Student: The target is a rhodanese-like domain-containing protein from Saprospirales: MERGKNKPPQSCAPRRWDMLKQQLNNLSPEAFREKLQGGGLLLDVRRPEEFAQGHLPGAINIDYLSFDLWEQLRALPRDKPILVYCQTERRALRVCMLLQNGGFPEVHNLDLGLNAWLKTFGRLAGS
The starting binder is a nanobody, numbered sequentially along its chain: QVQLVESGGGLVQPGRSLRLSCAASGYNIEYGIVAWYRQAPGKQRELVASILGDGTANYADSVKGRFTISRDNGKNTVYLQMNSLKPEDTAVYYCNVLPQDYWGQGTQVTVSS

Tutor: All structures and binding changes here are computed predictions, not measurements.

Student: The first candidate has phenylalanine in place of the binder's Leu98, which rests on target Trp70 from the CDR3 loop. Is predicted binding stronger or weaker?

Tutor: Much weaker. The model cannot place this binder reliably, so there are no new contacts to interpret. The rigid ring may fit poorly beside Trp70.

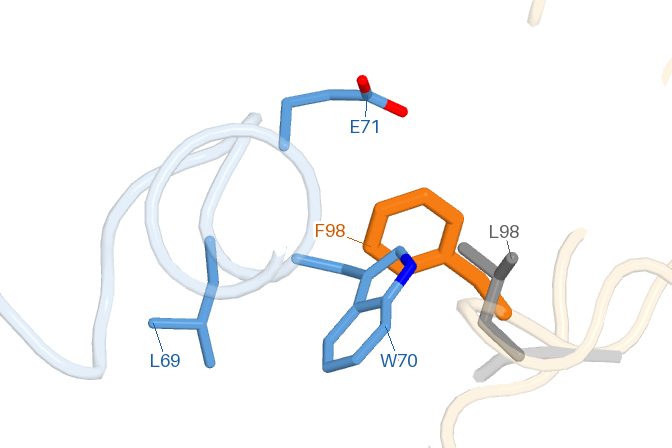
Phenylalanine (orange) in place of binder Leu98 (gray), overlaid on the earlier pose, with target Leu69, Trp70 and Glu71 in blue. Dashes in these pictures mark polar contacts in a single prediction; the text counts only contacts that most of the models share.

Student: Binder Thr56, in CDR2, touches target Leu65. Should asparagine in its place bind worse than the starting design?

Tutor: No, it is predicted to bind better, and becomes the best design so far. Asn56 still touches Leu65, so the contacts don't explain the gain.

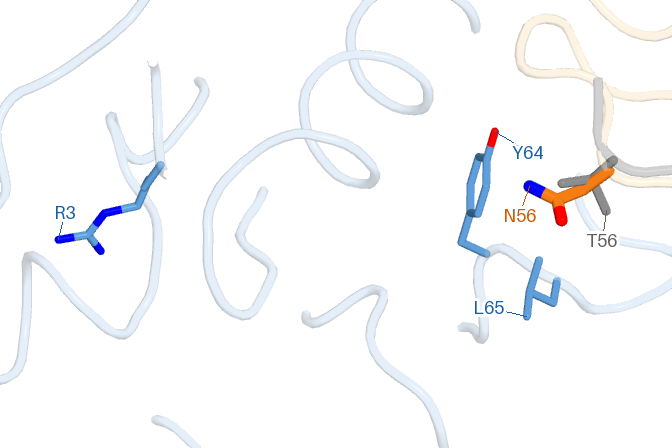
Asparagine in place of Thr56, with target Tyr64 and Leu65.

Student: Does lysine in place of Asn58, a CDR2 residue lying against target Phe67, improve or spoil binding?

Tutor: It spoils predicted binding badly, and no dependable pose emerges. A long, charged side chain may suit that aromatic neighbour poorly.

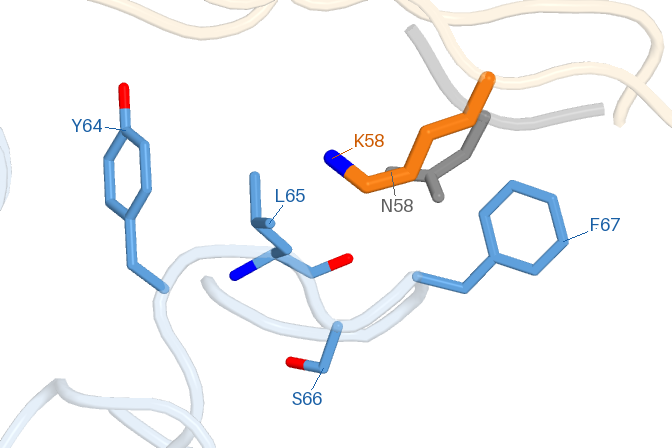
Lysine in place of Asn58, with target Leu65, Ser66 and Phe67.

Student: And aspartate in place of Asn58, against the same Phe67: stronger or weaker?

Tutor: Far weaker in the model, again with an uncertain pose. Aspartate is about asparagine's size, which suggests that this spot dislikes charge of either sign.

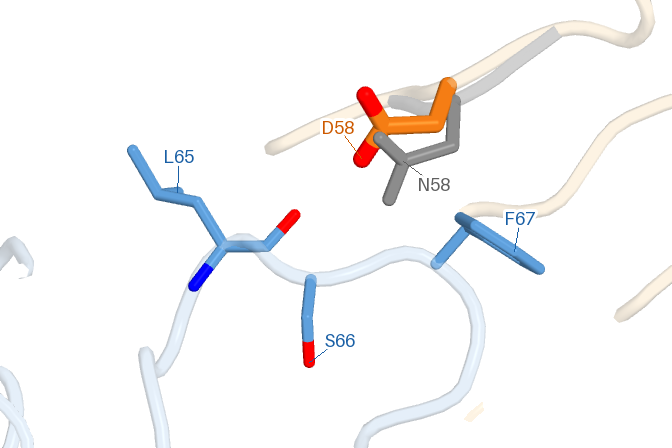
Aspartate in place of Asn58, overlaid on the earlier pose, with target Leu65, Ser66 and Phe67.

Student: Should aspartate in place of binder Leu98, on target Trp70, bind worse than the best design so far?

Tutor: Yes, far worse, by prediction. It still touches Trp70, but a short carboxylate probably covers the ring poorly and may be repelled by the target's adjacent Glu71.

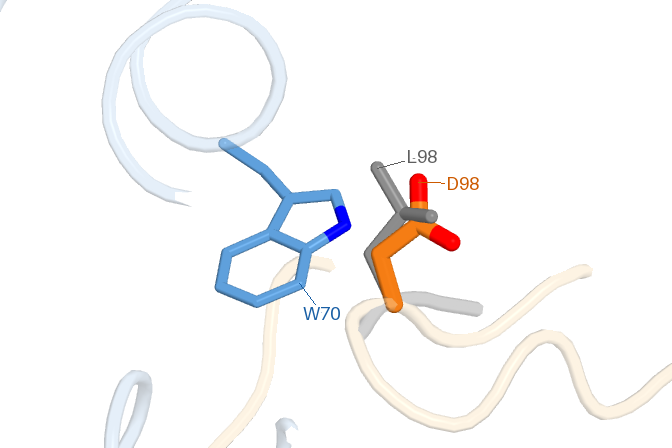
Aspartate in place of binder Leu98, with target Trp70.

Student: Gly55 in CDR2 has no consistent target contact. Does aspartate in its place help or hurt?

Tutor: It helps predicted binding and joins Asn56 in the best design so far. Asp55 lies against target Tyr64 and hydrogen-bonds to it, while binder Asp54 gives up those contacts. Binder Leu52 gains a backbone hydrogen bond to Tyr64 and touches target Leu98, and Asn56 bonds to Tyr64's backbone. The benefit plausibly comes from this whole reorganized network.

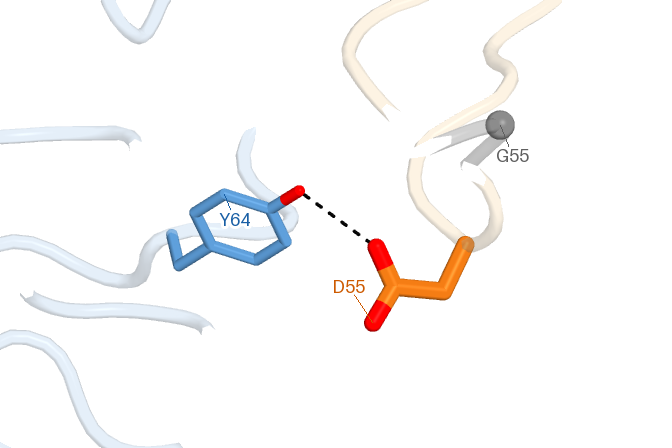
Aspartate in place of Gly55, with target Tyr64 and the old binder overlaid on the new pose.

Student: Binder Asp54 now forms a salt bridge with target Arg16. With serine in its place, is binding stronger or weaker?

Tutor: Much weaker, the model says. Ser54 only grazes target Arg94, and the lost charge pair is the likely cost.

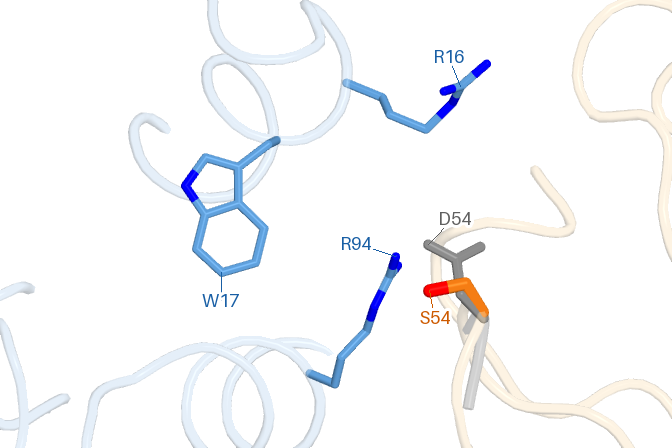
Serine in place of Asp54, with target Arg16, Trp17 and Arg94.

Student: Tyr31 in CDR1 nestles against target Leu20, Gln23 and Met97, hydrogen-bonding to Gln23. Should histidine in its place bind worse?

Tutor: Yes, it is expected to. Of those contacts His31 keeps only Met97, and binder Glu30 loses its salt bridge to target Arg94. The smaller ring probably cannot span this helical patch.

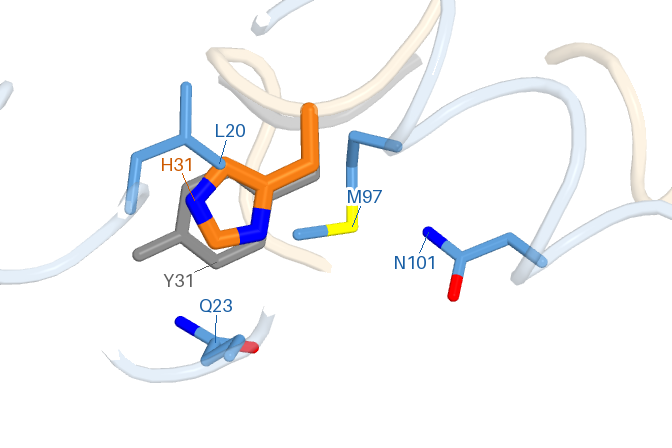
Histidine in place of Tyr31, with target Leu20, Gln23 and Met97.

Student: Glu30 in CDR1 makes salt bridges with target Arg16 and Arg94, plus a backbone hydrogen bond to Arg94. Does glutamine in its place improve or spoil binding?

Tutor: It spoils computed binding. The backbone bond survives, but both bridges go, and CDR2's contacts around target Tyr64 rearrange. With the shape so similar, the missing charge is the likely cause.

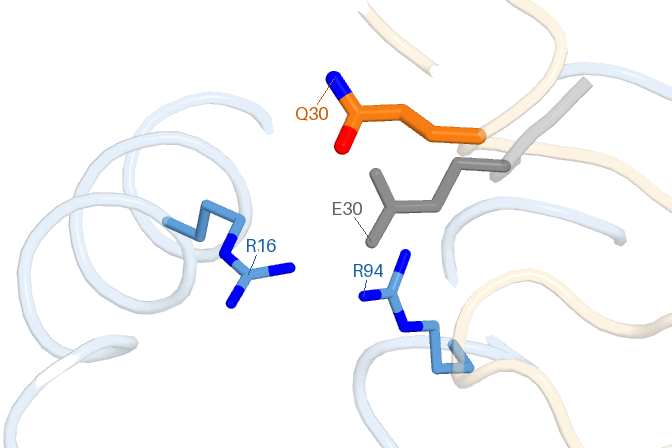
Glutamine in place of Glu30, with target Arg16 and Arg94.

Student: Take histidine in place of Asp54, the binder's other partner for target Arg16. Stronger or weaker?

Tutor: Far weaker, as modelled. His54 finds no lasting contact, and binder Leu52 loses its backbone bond to target Tyr64. A mostly neutral ring presumably cannot stand in for the acid.

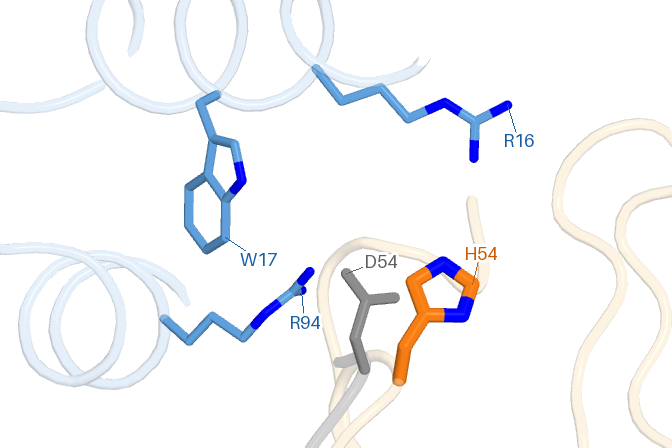
Histidine in place of Asp54, with target Arg16, Trp17 and Arg94.

Student: Gly53 in CDR2 just brushes target Tyr64 and Arg94. Should serine in its place bind worse than the best design so far?

Tutor: Yes, much worse in the prediction. Ser53 hydrogen-bonds to both and presses on Arg94, but binder Glu30 loses its salt bridge and backbone bond to Arg94, and Leu52 its bond to Tyr64. Even a small side chain seems to displace more valuable contacts.

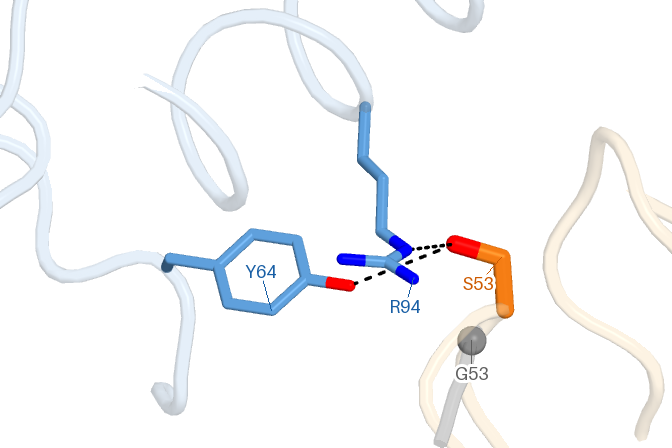
Serine in place of Gly53, with target Tyr64 and Arg94.

Student: At that same light contact, does asparagine in place of Gly53 help or hurt?

Tutor: It hurts predicted binding severely. Asn53 hydrogen-bonds to target Tyr64 and Arg94 and reaches target Leu98. However, binder Glu30 again loses its hold on Arg94, and Tyr31 its bond to target Gln23. Glycine probably leaves room that its neighbours need.

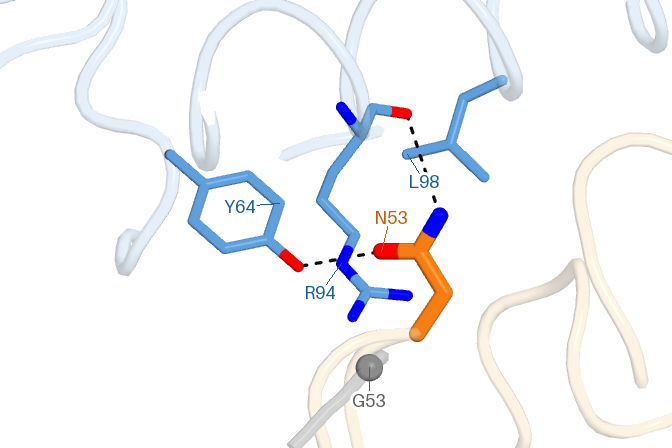
Asparagine in place of Gly53, with target Tyr64, Arg94 and Leu98.

Student: Which word fits arginine in place of binder Leu98, on target Trp70: stronger or weaker?

Tutor: Neither; predicted binding is about equal, so leucine stays. Arg98 keeps the Trp70 contact and adds a salt bridge with target Glu71. Its flexible hydrocarbon stem may substitute for leucine, while the bridge brings no evident net gain.

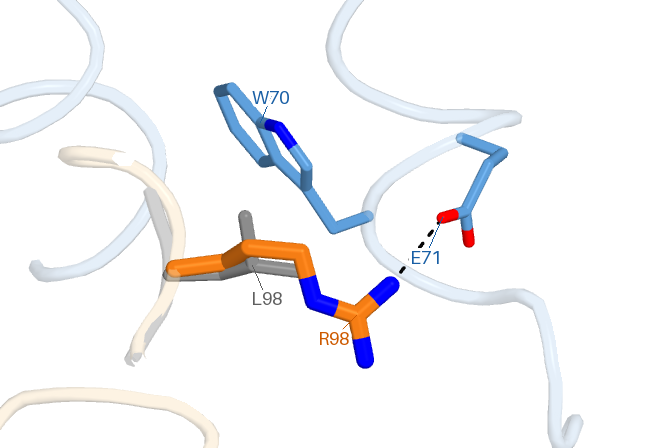
Arginine in place of binder Leu98, with target Trp70 and Glu71.

Student: Binder Asn56 now touches target Tyr64 and Leu65 and bonds to Tyr64's backbone. Should putting threonine back in its place make binding worse?

Tutor: Yes, far worse by computation. Thr56 touches only Leu65. Binder Leu52 and Asp55 lose their hydrogen bonds to Tyr64, and Asp54 returns to it. Asparagine appears to support the arrangement that arrives with Asp55.

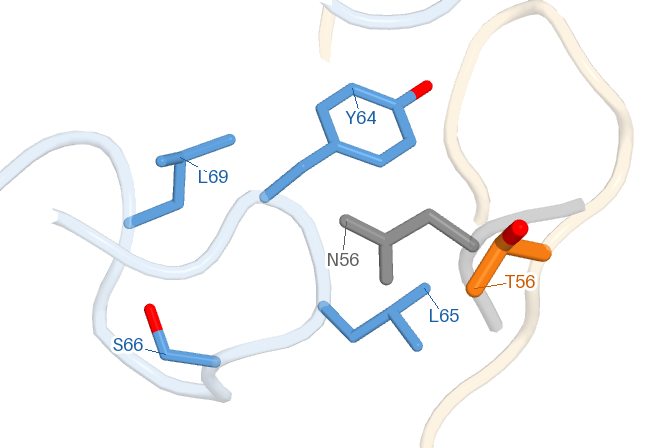
Threonine in place of Asn56, with target Tyr64 and Leu65.

Student: Does asparagine in place of Asp54, which pairs with target Arg16, improve or spoil binding?

Tutor: It spoils modelled binding, and Asn54 holds no stable contact. Serine, histidine and even this similarly shaped amide all lose the bridge, which points to a need for negative charge.

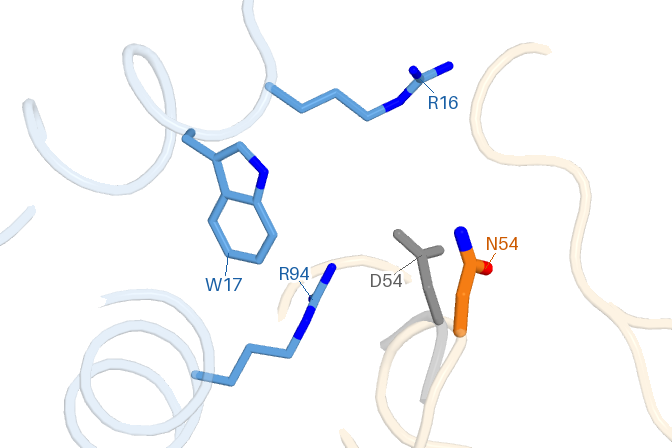
Asparagine in place of Asp54, with target Arg16, Trp17 and Arg94.

Student: Consider lysine in place of Glu30, which bridges target Arg16 and Arg94. Stronger or weaker?

Tutor: Predicted to be far weaker. Lys30 retains only the backbone bond to Arg94. It probably adds repulsion to the loss of both bridges, which would explain a larger drop than with glutamine.

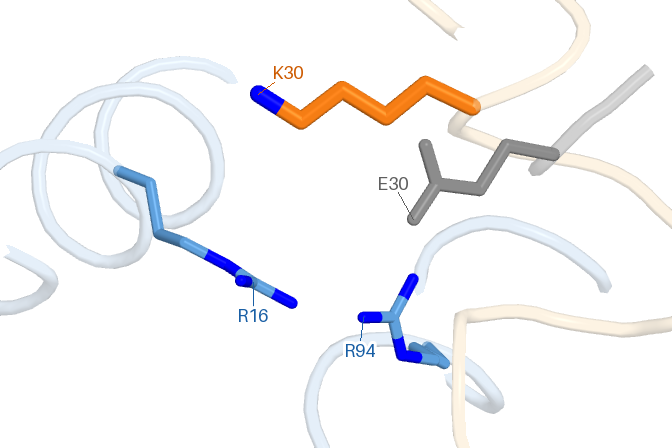
Lysine in place of Glu30, with target Arg16 and Arg94.

Student: Pro99 in CDR3 sits against target Trp70, Leu98, Asn101 and Gly102. Should tryptophan in its place bind worse?

Tutor: Yes, much worse in the model. The binder shifts, and Trp99 meets target Leu73, Arg74, Leu99, Gly102 and Phe104, bonding to the backbone of target Leu98. Binder Glu30 loses its bridge to target Arg94, while Tyr31 and Leu52 lose their hydrogen bonds. The bulky ring seems to lever the binder out of position.

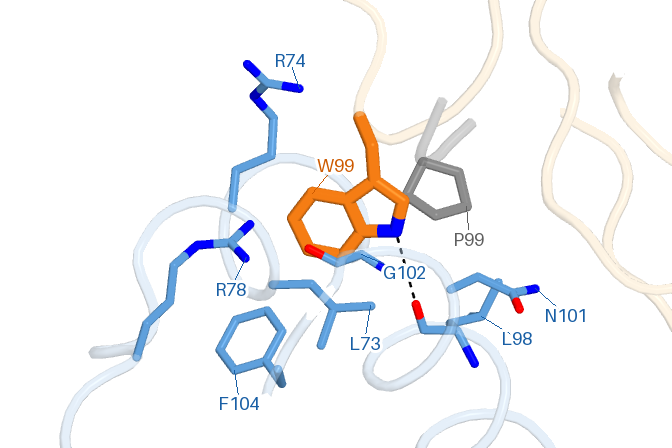
Tryptophan in place of Pro99, with target Leu73, Arg74, Leu98, Gly102 and Phe104.

Student: Which design is best overall?

Tutor: The one with two replacements, asparagine in place of Thr56 and aspartate in place of Gly55. It has a confidently modelled interface and is predicted to bind far better than the start: QVQLVESGGGLVQPGRSLRLSCAASGYNIEYGIVAWYRQAPGKQRELVASILGDDNANYADSVKGRFTISRDNGKNTVYLQMNSLKPEDTAVYYCNVLPQDYWGQGTQVTVSS

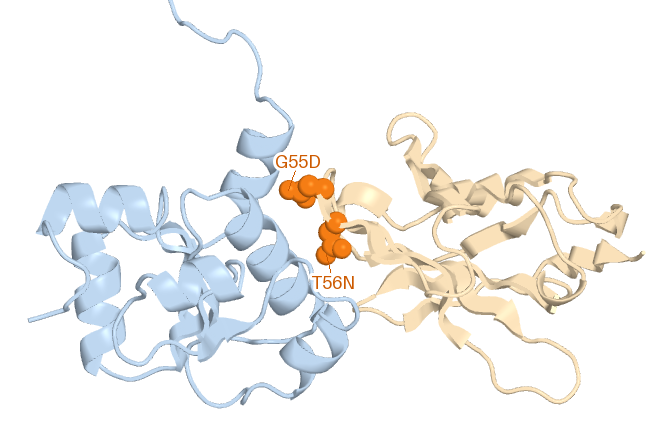
The final complex, with the target pale blue, the binder pale orange, and Asp55 and Asn56 as orange spheres.

Student: What does this target want from a binder?

Tutor: The predictions favor acids facing its arginines: binder Glu30 for Arg16 and Arg94, and Asp54 for Arg16. Around target Tyr64, they favor hydrogen bonds from binder Asp55, Asn56 and the Leu52 backbone, with Gly53 leaving room. Elsewhere on the binder, they favor tyrosine's reach at 31, neutral asparagine at 58 against target Phe67, and leucine or arginine at 98 beside compact Pro99 against target Trp70.

They argue against removing the charge at binder positions 30 or 54, adding one at 58, giving 53 a side chain, or putting phenylalanine or aspartate at 98 or tryptophan at 99. Extra contacts at one position are a poor trade when they disrupt the salt bridges and hydrogen bonds around it.